# Tuning a minibinder against Enterococcus TrmO

The target is the tRNA (N6-threonylcarbamoyladenosine(37)-N6)-methyltransferase TrmO from Enterococcus.

Target sequence: MKVTSIGTVRQEGDKAVITLIPEVKEGLKGLKDFSHVKVLYWFDQLDIPELRKQVIQEKPYVHGPEELGVFATRGPVRPNPIAVSIAEILAIDEVAGTIEVIYIDAESGSPVLDLKPYTPSSDIIETYHTPEWCRHWPQSYEASGAFDWSAEFNFPS

Starting minibinder: RRNIELRKKLRKEIKEYVKELQEVLEELKKADDDGDSDSEESEELKEKFKELKKEIFNASPFFN

Every structure and binding outcome here is a computed prediction, and none comes from an experiment.

## The flanks of the two helices

Q: Round 1 is K15R. In the binder's helix 1, Lys15 forms a salt bridge with target Glu107. Does the mutation gain or lose affinity relative to the starting design?

A: Neither, by prediction. Arg15 keeps the bridge and also touches target Gln45. Either positive side chain seems to serve, and the starting design remains the running best.

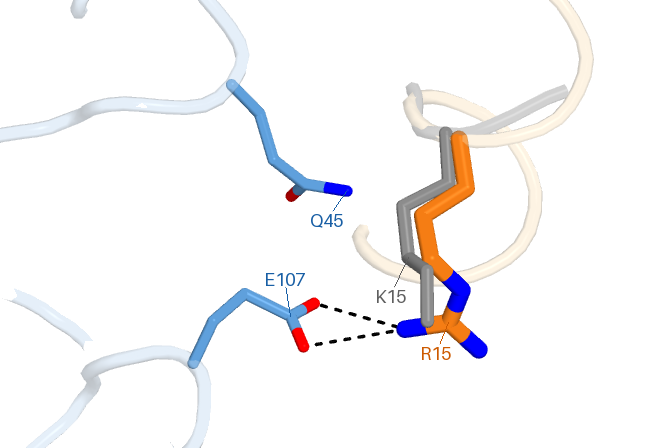
K15R beside target Gln45 and Glu107, with the old side chain in gray, the new one in orange and target residues in blue. Here and below, any dashes link polar atoms that lie close in one sampled model; some don't hold up in repeat predictions, and the text doesn't count them.

Q: Round 2 is F49I, in helix 2, where Phe49 rests against target Glu50. What's the binding verdict?

A: Indifferent: no real change is predicted. Ile49 only grazes Glu50, while binder Lys53 picks up a salt bridge to it. The ring appears dispensable, but Phe49 stays.

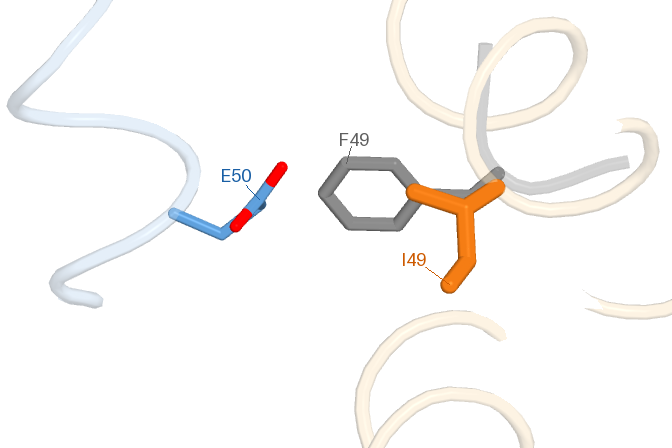
F49I next to target Glu50.

Q: Round 3 is K53E. Binder Lys53 lies against target Leu51 and Gln54 and hydrogen-bonds to the latter. Is this affinity-enhancing, affinity-reducing or affinity-neutral?

A: Affinity-neutral in the model. Glu53 loses the hydrogen bond but still touches both residues, which suggests that positive charge is not essential here. Lys53 is retained.

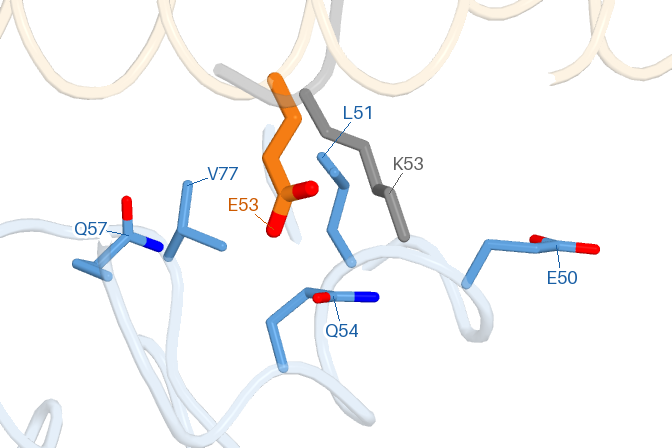
K53E with target Glu50, Leu51, Gln54, Gln57 and Val77.

Q: Round 4 is E55A. Glu55, in helix 2, touches target Pro156. Is this a neutral change for binding?

A: Yes, it is predicted to be neutral. Ala55 still reaches Pro156, so the acidic group probably adds little. The running best is unchanged.

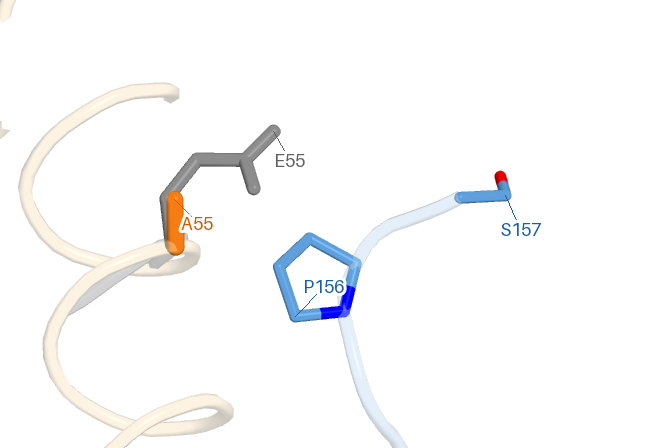
E55A near target Pro156 and Ser157.

## The end of helix 2 and the N-terminus

Q: Round 5 is P61L. Pro61 closes helix 2 and contacts target Tyr61 and Phe153. What happens to target engagement?

A: Much stronger engagement is predicted, and this becomes the running best. Leu61 keeps both aromatic partners and also reaches target Pro60 and Thr73. The longer hydrophobic side chain probably fills a hollow that proline leaves partly empty, and its backbone NH may steady the helix end.

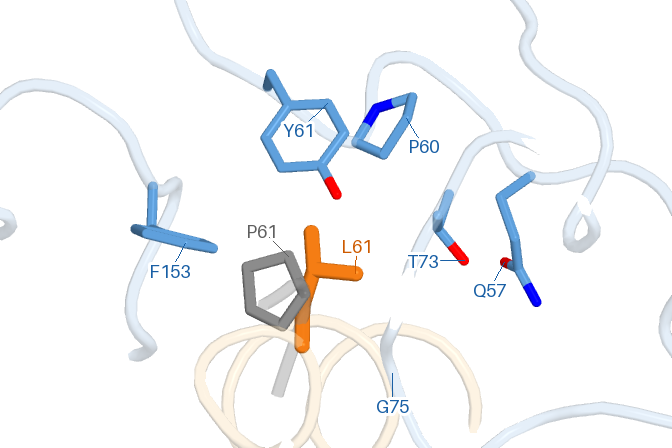
P61L among target Gln57, Pro60, Tyr61, Thr73, Gly75 and Phe153.

Q: Round 6 is R1G. Arg1, at the binder's N-terminus, has no lasting contact with the target. Should this count as a downgrade from the running best?

A: No, it is a predicted upgrade, and Gly1 joins Leu61 in the running best. The backbone of Gly1 hydrogen-bonds to target Tyr141 and Ser144. Those bonds need not be the cause, since shedding a long, charged side chain with no partner may itself help the terminus settle.

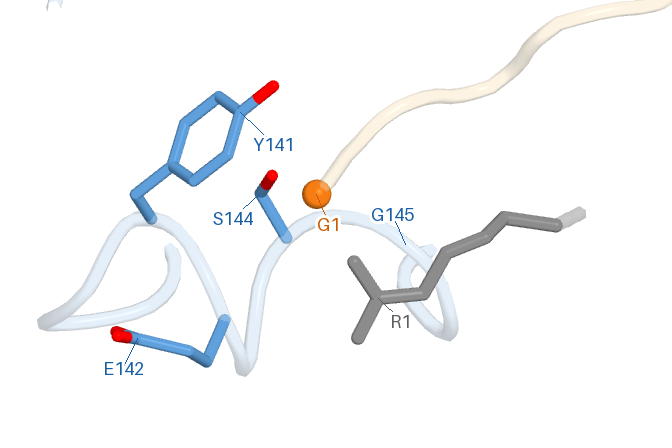
R1G near target Tyr141, Glu142, Ser144 and Gly145, with the old binder overlaid on the new pose.

## The acidic patch and the binder's C-terminal half

Q: Round 7 is R11Q. In helix 1, Arg11 forms salt bridges with target Asp105 and Glu107, hydrogen-bonds to the Asp105 backbone and leans on Phe43. Does the variant gain or lose affinity?

A: It loses a great deal of predicted affinity, so Arg11 stays. Gln11 merely touches Glu107, and binder Arg7 loses its own bridge to Asp105. Shorter and uncharged, glutamine apparently cannot span this acidic patch as arginine does.

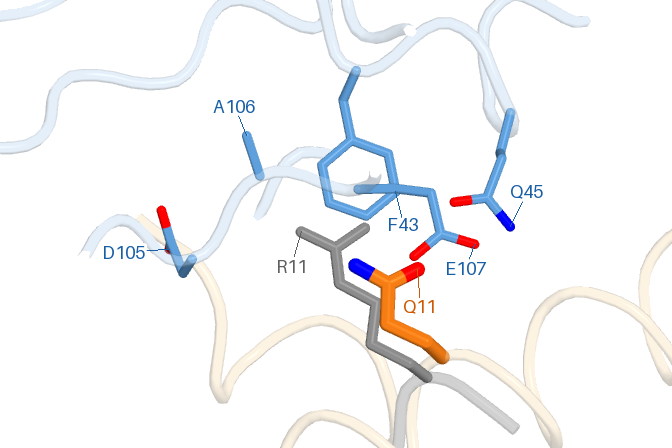
R11Q facing target Phe43, Gln45, Asp105, Ala106 and Glu107.

Q: Round 8 is F62Y. Phe62, in the binder's C-terminal loop, nestles among target Trp149, Phe153 and Phe155. What's the binding verdict?

A: Unfavorable: the model expects far weaker binding, and Phe62 is kept. Tyr62 gains a hydrogen bond to the backbone of target Ser150, but it loses Phe155, as do binder Leu6 and Leu10. Accommodating the hydroxyl probably disturbs the whole hydrophobic cluster.

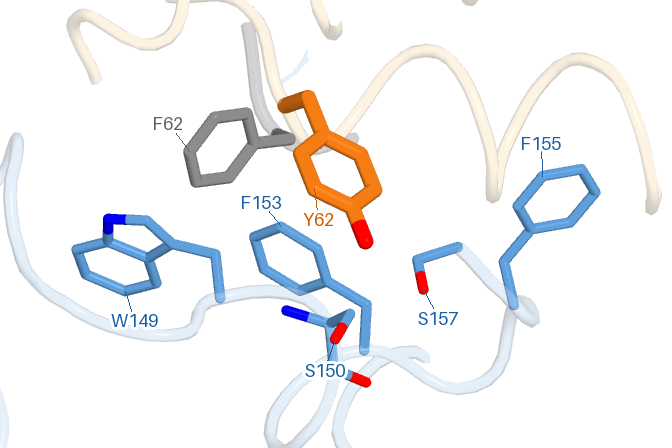
F62Y with target Trp149, Ser150, Phe153, Phe155 and Ser157.

Q: Round 9 is K53I. In the running best, Lys53 touches only target Leu51. Is this affinity-enhancing, affinity-reducing or affinity-neutral?

A: Affinity-reducing, by prediction, and it is dropped. Ile53 touches both Leu51 and Gln54, so its own contacts don't explain the loss. Since glutamate was tolerated in the starting design, this position may prefer a flexible, polar-tipped side chain to a branched hydrophobic one.

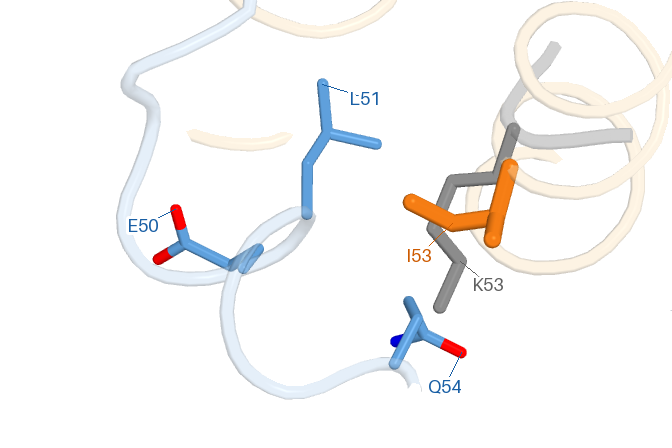
K53I beside target Glu50, Leu51 and Gln54.

Q: Round 10 is S60D. Ser60, late in helix 2, sits against target Pro76. Is this a neutral change for binding?

A: No, it is predicted to be highly detrimental, and Ser60 stays. Asp60 still touches Pro76, but binder Arg11 loses its hold on target Phe43 and the Asp105 backbone. A likely cause is a carboxylate pressed into tight, largely nonpolar surroundings with no positive partner.

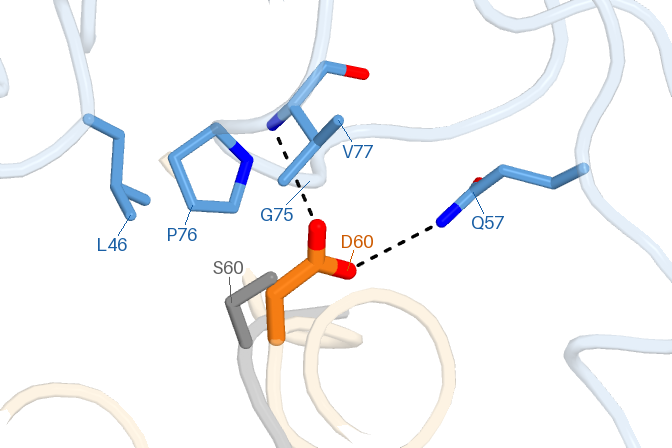
S60D amid target Leu46, Gln57, Gly75, Pro76 and Val77.

## Helix 1 and the target's C-terminal tail

Q: Round 11 is Y17W. Binder Tyr17 rests on target Pro156. What happens to target engagement?

A: Far weaker engagement is predicted, so Tyr17 remains. Trp17 finds no stable contact with the target, and binder Arg11 loses its bridge to Glu107. Aromatic rings often stack well on proline, but the larger indole may not fit here.

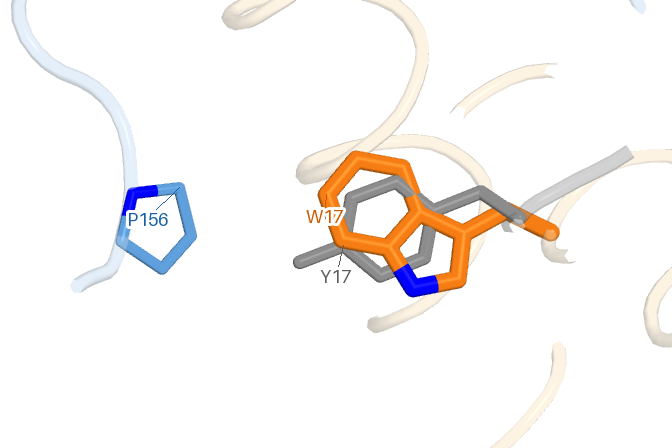
Y17W near target Pro156.

Q: Round 12 is L10F. Binder Leu10 contacts target Phe155. Should this count as a downgrade from the running best?

A: Yes, a large predicted downgrade, and it is discarded. Phe10 still meets Phe155, but binder Leu6 no longer does, and Arg11 loses its salt bridge to target Asp105. The bulkier ring may nudge helix 1 out of position.

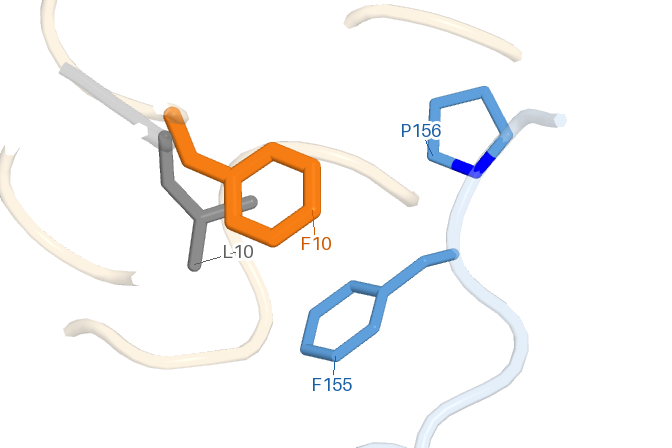
L10F against target Phe155 and Pro156.

Q: Round 13 is E13A. Binder Glu13 touches target Pro156. Does the variant gain or lose affinity?

A: Neither gain nor loss is predicted. Ala13 preserves the contact, suggesting that here, as at binder position 55, the proline has little use for a carboxylate. The running best keeps Glu13.

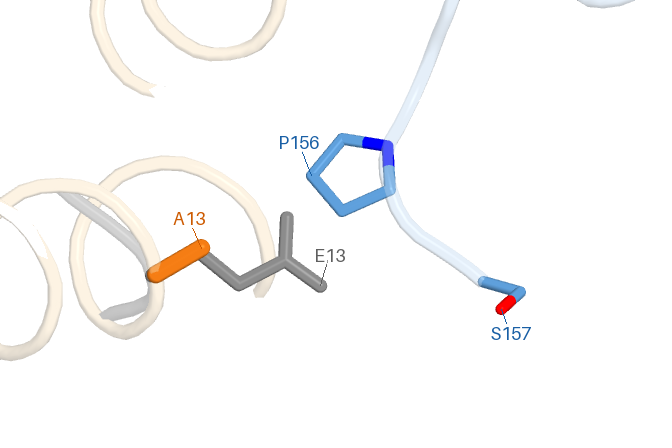
E13A beside target Pro156 and Ser157.

Q: Round 14 is Y17F, which takes the hydroxyl off the binder ring lying against target Pro156. What's the binding verdict?

A: Unfavorable: weaker binding is predicted, though the loss is smaller than with tryptophan. Phe17 still touches Pro156, while binder Arg11 loses its bridge to Asp105. Both tyrosine's size and its polar tip seem to matter, although the contacts show no target partner for the hydroxyl. Tyr17 stays.

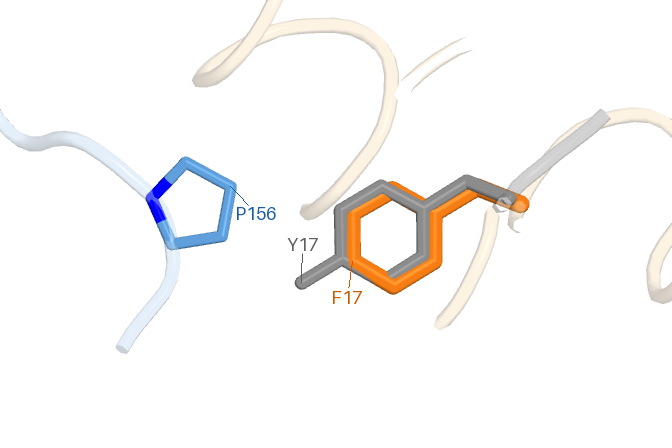
Y17F next to target Pro156.

## The chain ends and the central face

Q: Round 15 is G1H. The backbone of binder Gly1 hydrogen-bonds to target Tyr141 and Ser144. Is this affinity-enhancing, affinity-reducing or affinity-neutral?

A: It is computed to be affinity-neutral, and Gly1 is kept. His1 holds no persistent target contact, so those hydrogen bonds appear expendable. The earlier gain may owe more to removing arginine than to adding glycine.

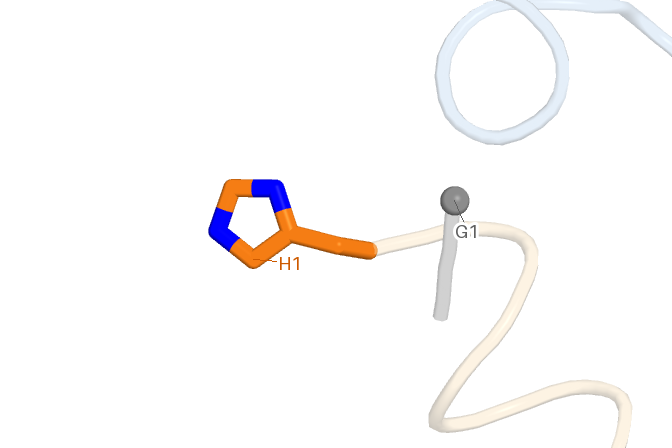
G1H, with the old binder overlaid on the new pose and no target residue close enough to draw.

Q: Round 16 revisits K15R, now alongside Gly1 and Leu61. Binder Lys15 still pairs with target Glu107. Is this a neutral change for binding?

A: Yes, the prediction is again neutral. Arg15 makes the same salt bridge, so the two basic residues look interchangeable in either background. Lys15 stays.

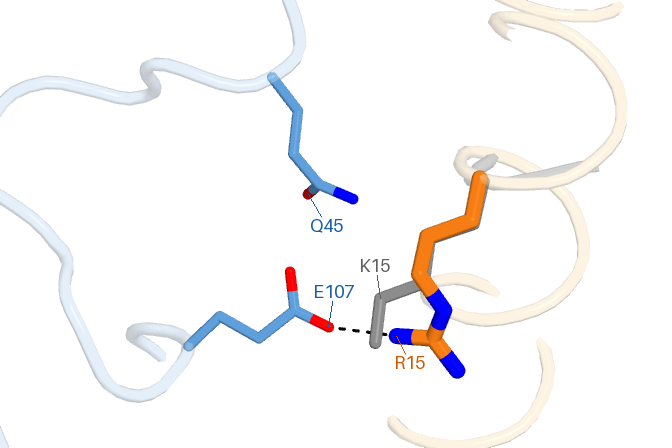
K15R with target Gln45 and Glu107.

Q: Round 17 combines L6A, R11Y and F57Y. Binder Leu6 touches target Phe155, and Arg11 contacts Phe43 and bridges Asp105 and Glu107. Phe57, in helix 2, lies against target Gln57, Pro60 and Val77. What happens to target engagement?

A: The model expects far weaker engagement, and none of these mutations is kept. Ala6 falls out of contact. Tyr11 touches target Phe43, Gln45 and Glu107 but cannot form salt bridges, and the bridges from binder Arg7 and Lys15 vanish too. Tyr57 loses Pro60 and hydrogen-bonds to the backbone of target Glu58.

Losing Arg11 is a plausible contributor, given R11Q, but this round cannot apportion the blame.

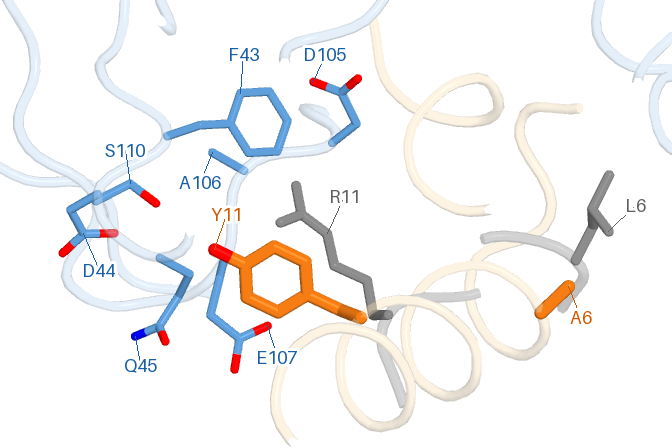
R11Y and L6A, with target residues including Phe43, Gln45, Asp105 and Glu107.

Q: Round 18 combines I14L, F57M and F63L. Binder Ile14 only brushes target Phe43 and Leu46, Phe57 contacts Gln57, Pro60 and Val77, and Phe63 touches Phe43 and Asp105. Should this count as a downgrade from the running best?

A: No, the model rates it an upgrade, and all three mutations enter the running best. Leu14 sits firmly against Phe43 and Leu46. Met57 keeps target Gln57 and Val77, trades Pro60 for Gln54, and makes a backbone hydrogen bond to Gln57. Leu63 keeps Phe43 and gives up Asp105, which binder Arg11 now contacts more closely.

Aliphatic side chains of these shapes may fit the surface more snugly, but no single mutation can be credited.

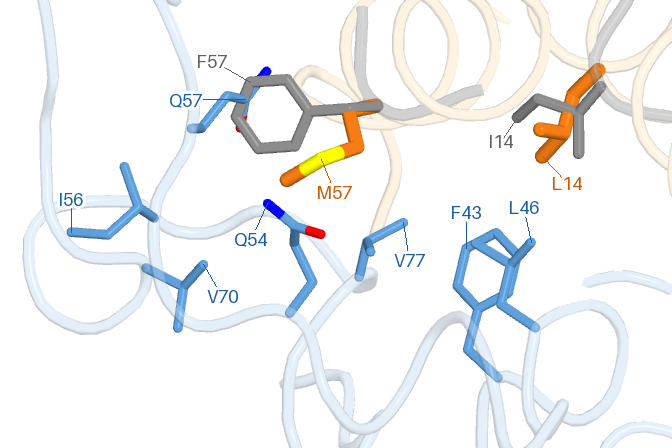
F57M and I14L, with target Phe43, Leu46, Gln54, Ile56, Gln57, Val70 and Val77.

Q: Round 19 is N64Q. The binder's C-terminal Asn64 hydrogen-bonds to the side chain and backbone of target Arg74, touches Ala83, and bonds through its own backbone to Ser85 and Asp105. Does the variant gain or lose affinity?

A: Neither, according to the prediction, so Asn64 stays. Gln64 keeps hydrogen bonds to the Arg74 side chain and Asp105 while giving up the other contacts. Either amide seems adequate.

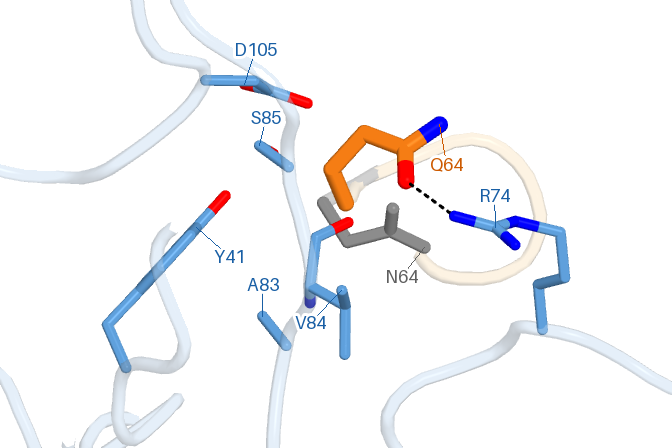
N64Q among target Tyr41, Arg74, Ala83, Val84, Ser85 and Asp105.

## The whole interface

The best design overall is the one from round 18, carrying R1G, I14L, F57M, P61L and F63L. It is predicted to bind far better than the starting design, with a confidently modelled interface.

Final sequence: GRNIELRKKLRKELKEYVKELQEVLEELKKADDDGDSDSEESEELKEKFKELKKEIMNASLFLN

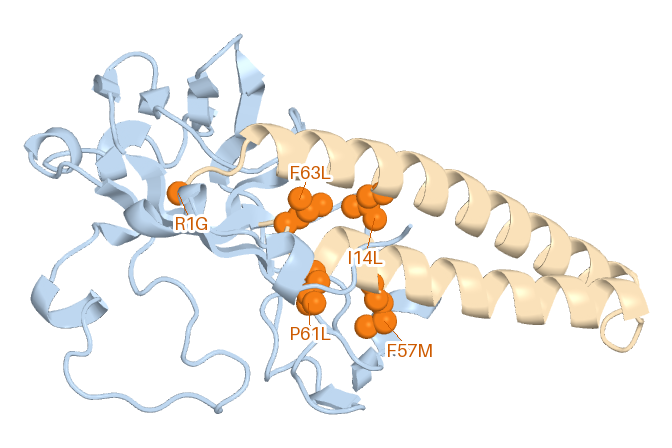
The final complex, with the target in pale blue, the binder in pale orange and side chains that differ from the start as orange spheres.

## What TrmO wants from a binder

The predictions favor closely fitted hydrophobic side chains. Binder Leu61, the clearest single gain, reaches target Pro60, Tyr61, Thr73 and Phe153. Phe62 and Leu10 suit the aromatic tail around target Phe155, and Tyr17 suits Pro156. Leu14 and Leu63 against target Phe43, with Met57 against Val77, are favored as a set.

They also favor positive charge facing target Asp105 and Glu107: arginine at binder position 11, supported by Arg7 and by lysine or arginine at 15. Position 60 does better with small, neutral serine, position 53 with a flexible polar residue, and position 1 with glycine or histidine. Binder positions 13, 49, 55 and 64 tolerate the substitutions tried.

The changes to avoid, by these predictions, are removing the charge at binder position 11, adding bulk at 10 or 17, stripping the hydroxyl from 17 or adding one at 62, and placing aspartate at 60 or isoleucine at 53.